Designing a nanobody against a DUF3168 domain-containing protein

A phenylalanine on a helix of the DUF3168 domain-containing protein is the landmark of this binding site, an aromatic ring among mostly small, aliphatic or charged residues. The binder is a nanobody. All structures and binding effects described here come from computation, and none has been measured.

Target sequence: MSTAAVPLLTAIFARLSGSAALQARGVRVYDEVPETAVTPYVTLGDPSELPSDQHDAQGLDVDLDLHVWSRYRGYKEAAEIVALLHAELDRKPLPVDGFTNVSIAAGGARYMRDPDPELRHGVAPFRVWLTVDSTP

Starting nanobody: EVQLVESGGGLVQAGGSLRLFCAASGFTDSDYAMAWLRQAPGKRREWVALITPRGYAYYADSVKDRFTISRDNAKNTVSLQMNSLKPEDTAIYFCARVRFFRLILWGQGTQVTVSS

The predicted pose of the binder on its target:
């Protein structure tokens, strides 16, 4: 069974890493955060995939959280970055290698404190629907 | 183990073109995405372009429609065609291997200088 995790995360990583808006704010995007990382930054969460086949197409329904990490006192910076993530991804075309009929939608936002009291954490959930490209 | 060597940099006038090359040695990278990054003086390293193992390409907003990334898996090379160069493109350009969405390995870089 084909999985979408690597192609999907690659497409999202590329979209966000190449975003002029995120670059202007100095936001880096990581899968695994290096010890030298400077806030603010975004991390890609672990995707959760379920089959969503209909009729004659093989589909996938994917849940994915994006995580924003900020040391701004309060949640303003994290919330502004979540808004940029929504602007880049919510219901926007997202070409994913090996898949067709890709749609992605933002699922809101959550904000919380980290055990590090100076660190603020925002979570931007996304839901993605993809069809396996059956073209030979 | 795997070494990445960038080449093709140089001095060019605004509006000109350059082609950068990245050669991988010691191991084949056909199963990994490859990327070009750049670092201008006094700035953080930024993403420029990424190409998947199957040849699907993604670009940063700032270079879209001007730069083209390509790969030749048989030769273990990745290239970056840079057209319509601007002074803002002046930077050290790095080729990088991407594994599980992390930069694992990058070369020493090649300098590109665009004069106005």

Residues are numbered sequentially along each chain, without an antibody numbering scheme, which makes the target's landmark Phe13. Each step makes one or more replacements in the incumbent, the best nanobody so far, and is judged against it.

1. What happens when R54W and Y56F are made together in CDR2? Prediction: The modelled interface deteriorates sharply. In the starting nanobody, Arg54 forms a salt bridge with target Asp97, while Tyr56 lies against target Pro95 and Asp97. The replacements remove a positive charge and a hydroxyl beside this loop, and the variant cannot be placed reliably on the target. Lost polar character may be responsible, but this step cannot divide the blame. The starting design remains the incumbent.

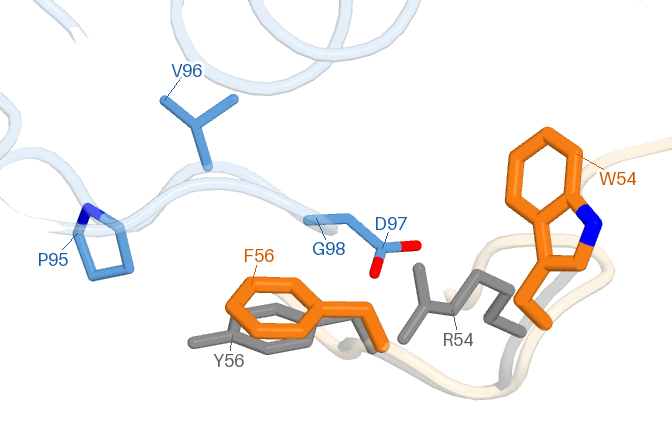
R54W and Y56F beside target Pro95, Val96 and Asp97, with old side chains in gray, new ones in orange and target residues in blue. Only one of the repeated predictions is pictured each time, with dashes for its possible hydrogen bonds; the discussion ignores those that don't recur across predictions.

2. How does the design respond to F101K in CDR3? Prediction: A large loss is expected. The binder's Phe101 rests in a mostly nonpolar patch formed by target Leu9, Thr10, Phe13, Asp31 and Leu44. Lysine could in principle pair with Asp31, yet no convincing complex emerges. Burying a charge among the leucines and Phe13 probably costs more than that pairing could repay, and the replacement is dropped.

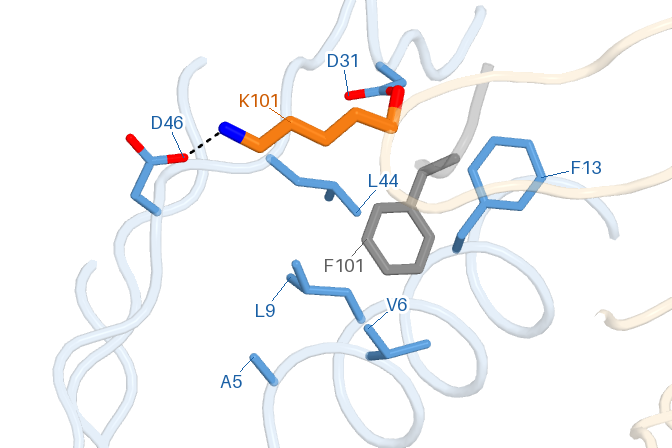
F101K with target Leu9, Phe13, Asp31 and Leu44.

3. What does R54L do in CDR2? Prediction: It is expected to hurt. Leucine offers a nonpolar surface, but it cannot reproduce arginine's salt bridge to target Asp97, and the binding geometry becomes uncertain. A likely reason is that the carboxylate prefers a neighbor able to donate a hydrogen bond. The incumbent keeps Arg54.

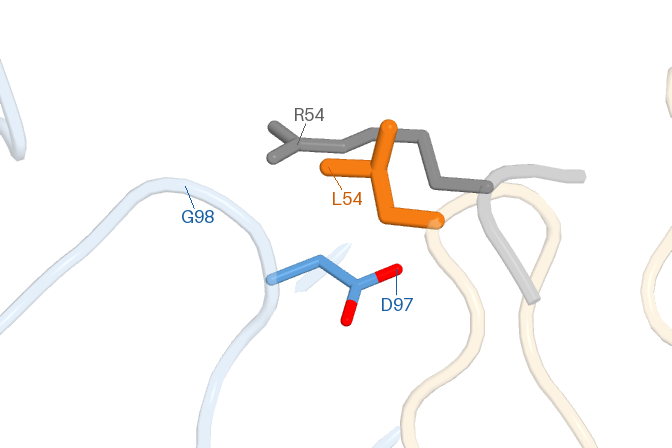
R54L next to target Asp97 and Gly98.

4. What is the effect of R54N at the same position? Prediction: This replacement is predicted to be harmless, leaving the design about level with the incumbent. Asparagine makes a hydrogen bond to target Asp97 in place of the salt bridge. Set beside leucine, it suggests that a polar partner matters more here than a full positive charge. With no clear advantage to the change, binder Arg54 stays.

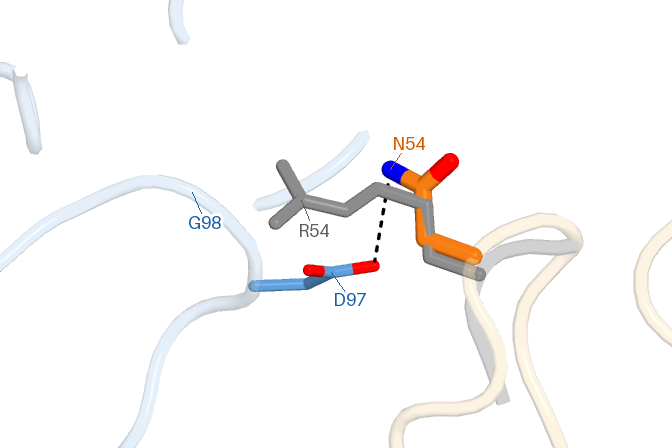
R54N next to target Asp97 and Gly98.

5. How does Y58T in CDR2 fare? Prediction: It is expected to hurt badly. The binder's Tyr58 spans two parts of the target, laying its ring against Ala11 and Ala14 on the helix and hydrogen bonding to the backbone of Pro95 in a loop. Threonine also has a hydroxyl, but is probably too short to bridge them. The variant has no dependable placement and is set aside.

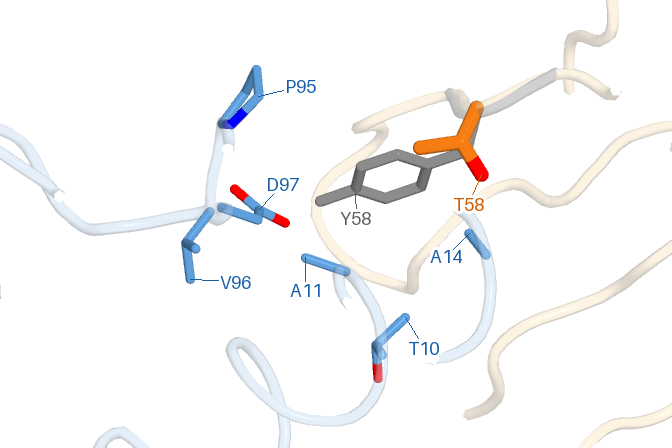
Y58T, laid onto the earlier design's pose, with target Ala11, Ala14 and Pro95.

6. What follows from F101L in CDR3? Prediction: The modelled interface improves. Leucine retains phenylalanine's contacts with target Leu9, Thr10, Phe13 and Asp31, giving up Leu44. Meanwhile, Trp47 in the binder's framework loses touch with target Phe13 and picks up Ala14 and Gly18. A smaller side chain that is still hydrophobic may let the nanobody settle more comfortably along the helix. The Leu101 design becomes the incumbent.

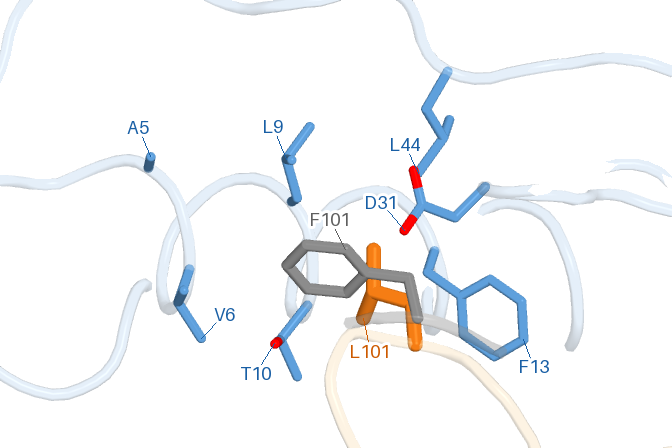
F101L among target Leu9, Thr10, Phe13, Asp31 and Leu44.

7. What does T52R in CDR2 bring? Prediction: The result is a large predicted loss. The binder's Thr52 sits against target Asp97 and hydrogen bonds to it. Arginine's charge complements an aspartate, but the variant yields no trustworthy bound arrangement. Its long side chain may not fit where a short one already reaches, so Thr52 is retained.

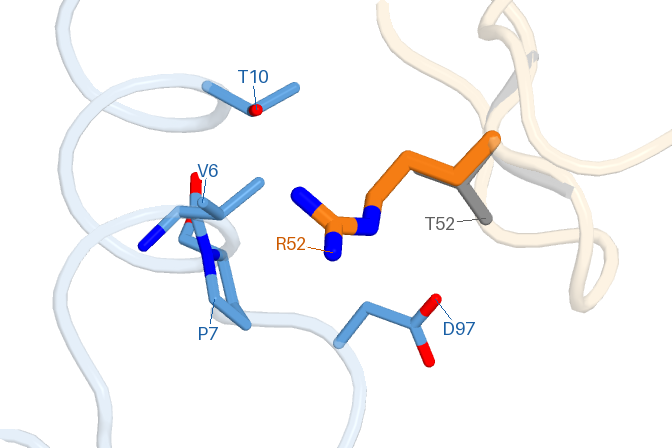
T52R, laid onto the earlier design's pose, with target Val6, Pro7, Thr10 and Asp97.

8. How does Y58M in CDR2 compare with the incumbent? Prediction: It is predicted to be very harmful. In the incumbent, Tyr58 covers target Ala11 and Ala14 and hydrogen bonds to the target backbone at Pro95 and Asp97. With methionine, the nanobody's position is unresolved. A flexible, nonpolar chain plausibly substitutes for neither the flat ring nor its hydroxyl, and the replacement is discarded.

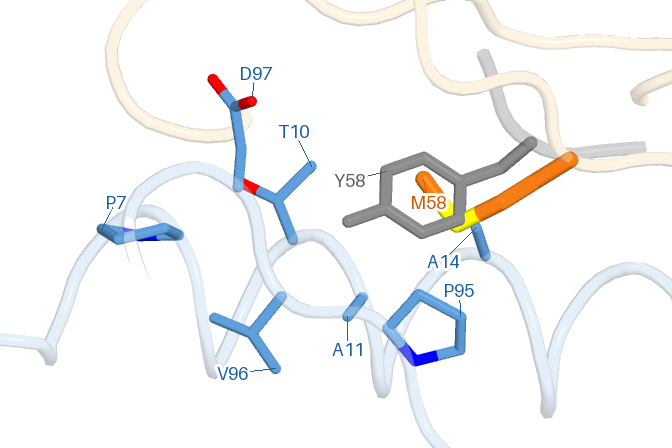
Y58M near target Ala11, Ala14, Pro95 and Asp97.

9. What happens with Y58W? Prediction: The modelled interface deteriorates severely. Tryptophan is aromatic and can donate a hydrogen bond, yet no reliable complex shows it taking over tyrosine's contacts with the target's alanines and loop backbone. Its ring system is larger and its donor sits elsewhere, so shape seems to matter beyond aromatic character. The incumbent is unchanged.

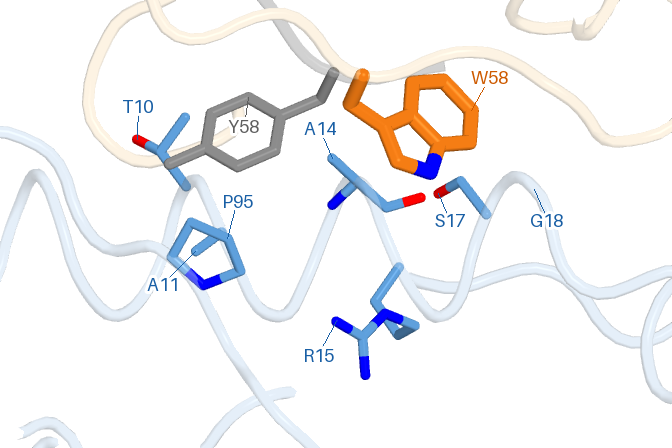
Y58W near target Ala11, Ala14, Arg15 and Pro95.

10. Where does Y58P leave the design? Prediction: A heavy loss is expected. Proline has neither an aromatic face for target Ala11 and Ala14 nor a hydroxyl for the loop backbone, and it may also distort the nanobody's own chain. No credible binding mode appears, so these explanations remain inferences. Binder Tyr58 stays.

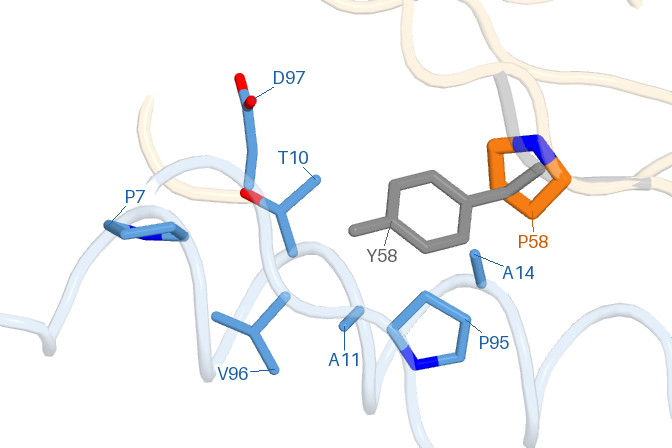
Y58P with target Ala11, Ala14, Pro95 and Asp97.

11. What is the effect of Y56I in CDR2? Prediction: This replacement is predicted to be helpful. Tyrosine touches target Pro95 and Asp97, whereas isoleucine touches only Asp97. Binder Arg54 gains a backbone hydrogen bond to that aspartate, while Arg44 in the binder's framework loses its hydrogen bond to the backbone of target Gly26. The more compact side chain may allow CDR2 to sit better against the target loop. Ile56 joins Leu101 in the new incumbent.

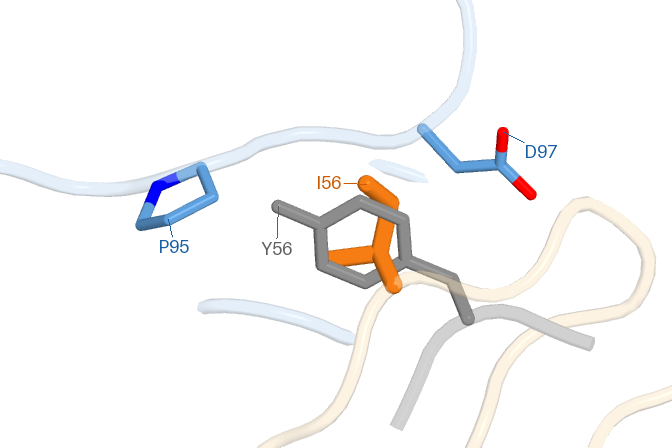
Y56I beside target Pro95 and Asp97.

12. How do T52V in CDR2 and R102I in CDR3 fare together? Prediction: The pair is expected to hurt. Valine resembles threonine in shape and still touches target Asp97, but cannot hydrogen bond to it. Binder Arg102 forms a salt bridge with target Glu32, whereas Ile102 finds no lasting partner. The contact between binder Leu50 and target Thr10 also disappears, as does the backbone hydrogen bond from binder Arg54 to Asp97. The missing polar interactions probably explain the loss, although neither replacement can be singled out. Both are dropped.

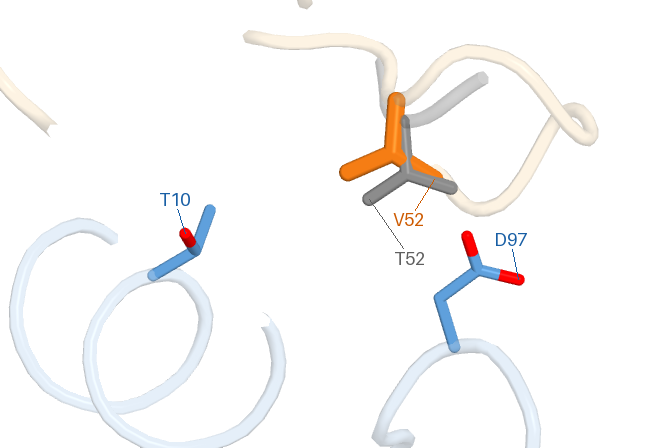
T52V with target Thr10 and Asp97.

13. What does Y58N do in CDR2? Prediction: It is predicted to be strongly harmful. The incumbent's Tyr58 lies over target Ala11 and Ala14 and bonds to the Pro95 backbone, while the asparagine variant cannot be positioned with confidence. An amide can form hydrogen bonds, but this one likely lacks the reach and the broad surface of tyrosine. The incumbent stands.

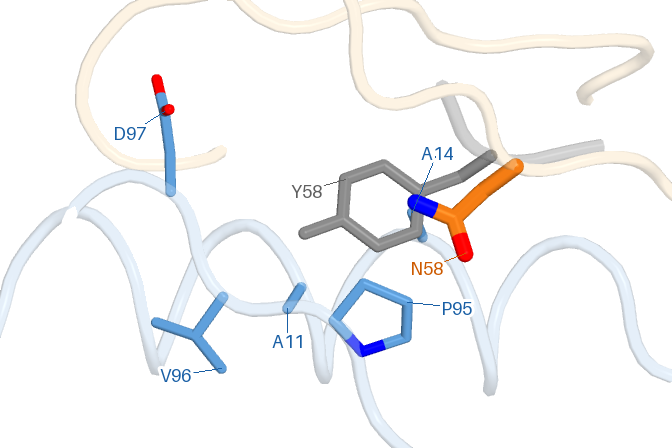
Y58N near target Ala11, Ala14 and Pro95.

14. How does the design respond to L101H in CDR3? Prediction: The modelled interface deteriorates. Histidine keeps leucine's contacts with target Leu9, Phe13 and Asp31 and adds a hydrogen bond to Asp31, but loses Thr10. The new bond apparently fails to compensate for placing a polar ring in largely hydrophobic surroundings. Binder Leu101 is kept.

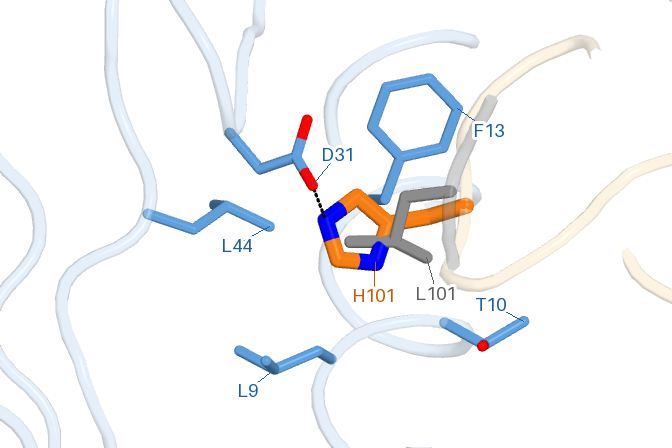
L101H among target Leu9, Thr10, Phe13 and Asp31.

15. What follows from V98L and F100Y together in CDR3? Prediction: They bring a predicted gain. Binder position 98 makes no persistent target contact as either valine or leucine, and position 100 only grazes target Asp31 with or without the hydroxyl. The contacts do not explain the improvement, and neither replacement is tested alone. Both pass into the incumbent.

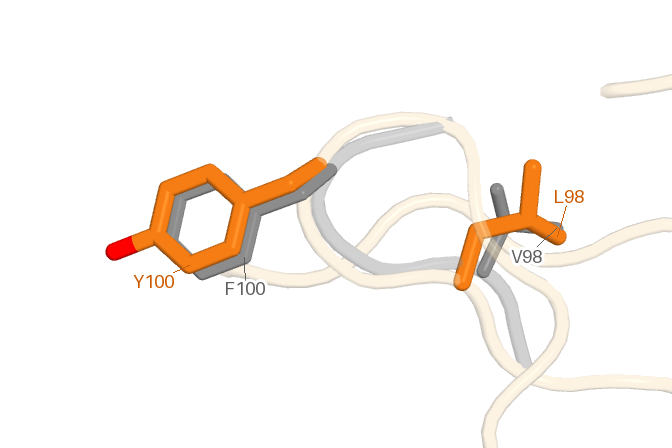
V98L and F100Y, with no target residue near enough to be drawn.

The best design overall carries Y56I, V98L, F100Y and F101L. It represents a large predicted gain over the starting nanobody, and its interface is modelled with confidence.

Final nanobody: EVQLVESGGGLVQAGGSLRLFCAASGFTDSDYAMAWLRQAPGKRREWVALITPRGIAYYADSVKDRFTISRDNAKNTVSLQMNSLKPEDTAIYFCARLRYLRLILWGQGTQVTVSS

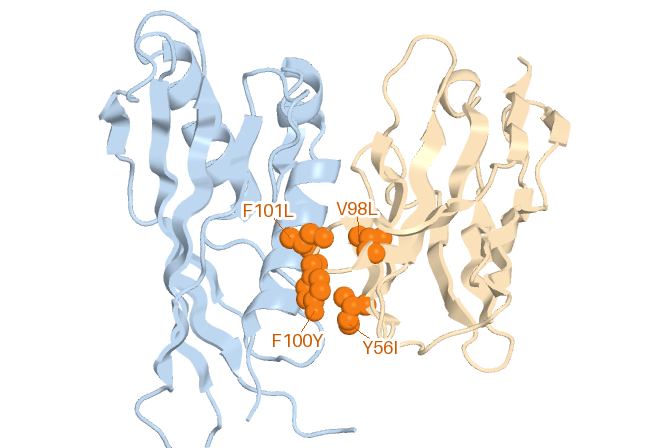
The whole final complex, with the target in pale blue, the binder in pale orange and side chains that differ from the start as orange spheres.

What does this target want from a binder? The predictions favor tyrosine at binder position 58, where it links target Ala11 and Ala14 to the Pro95 backbone. Threonine, methionine, tryptophan, proline and asparagine all bring large predicted losses there. At binder position 101, facing target Leu9 and Phe13, they favor a hydrophobic side chain, with leucine ahead of phenylalanine. Lysine and histidine are expected to hurt despite the nearby target Asp31.

Around target Asp97, the predictions favor the short, polar Thr52 on the binder, a hydrogen bond donor such as arginine or asparagine at 54, and isoleucine over tyrosine at 56. They argue against arginine at 52 and leucine at 54. In the final model, binder Arg54 holds Asp97 through a backbone hydrogen bond and close contact, without its original salt bridge. Keeping binder Arg102 opposite target Glu32 and adopting Leu98 and Tyr100 in CDR3 are also favored, though only on evidence from paired replacements.

The rest of the modelled interface is never varied. Binder Arg44 and Arg45 meet target Arg28, binder Leu50 meets target Thr10, and binder Trp47, Ala60 and Asp61 line the target from Ser17 to Ala20. Whether other side chains would serve better at those positions remains open.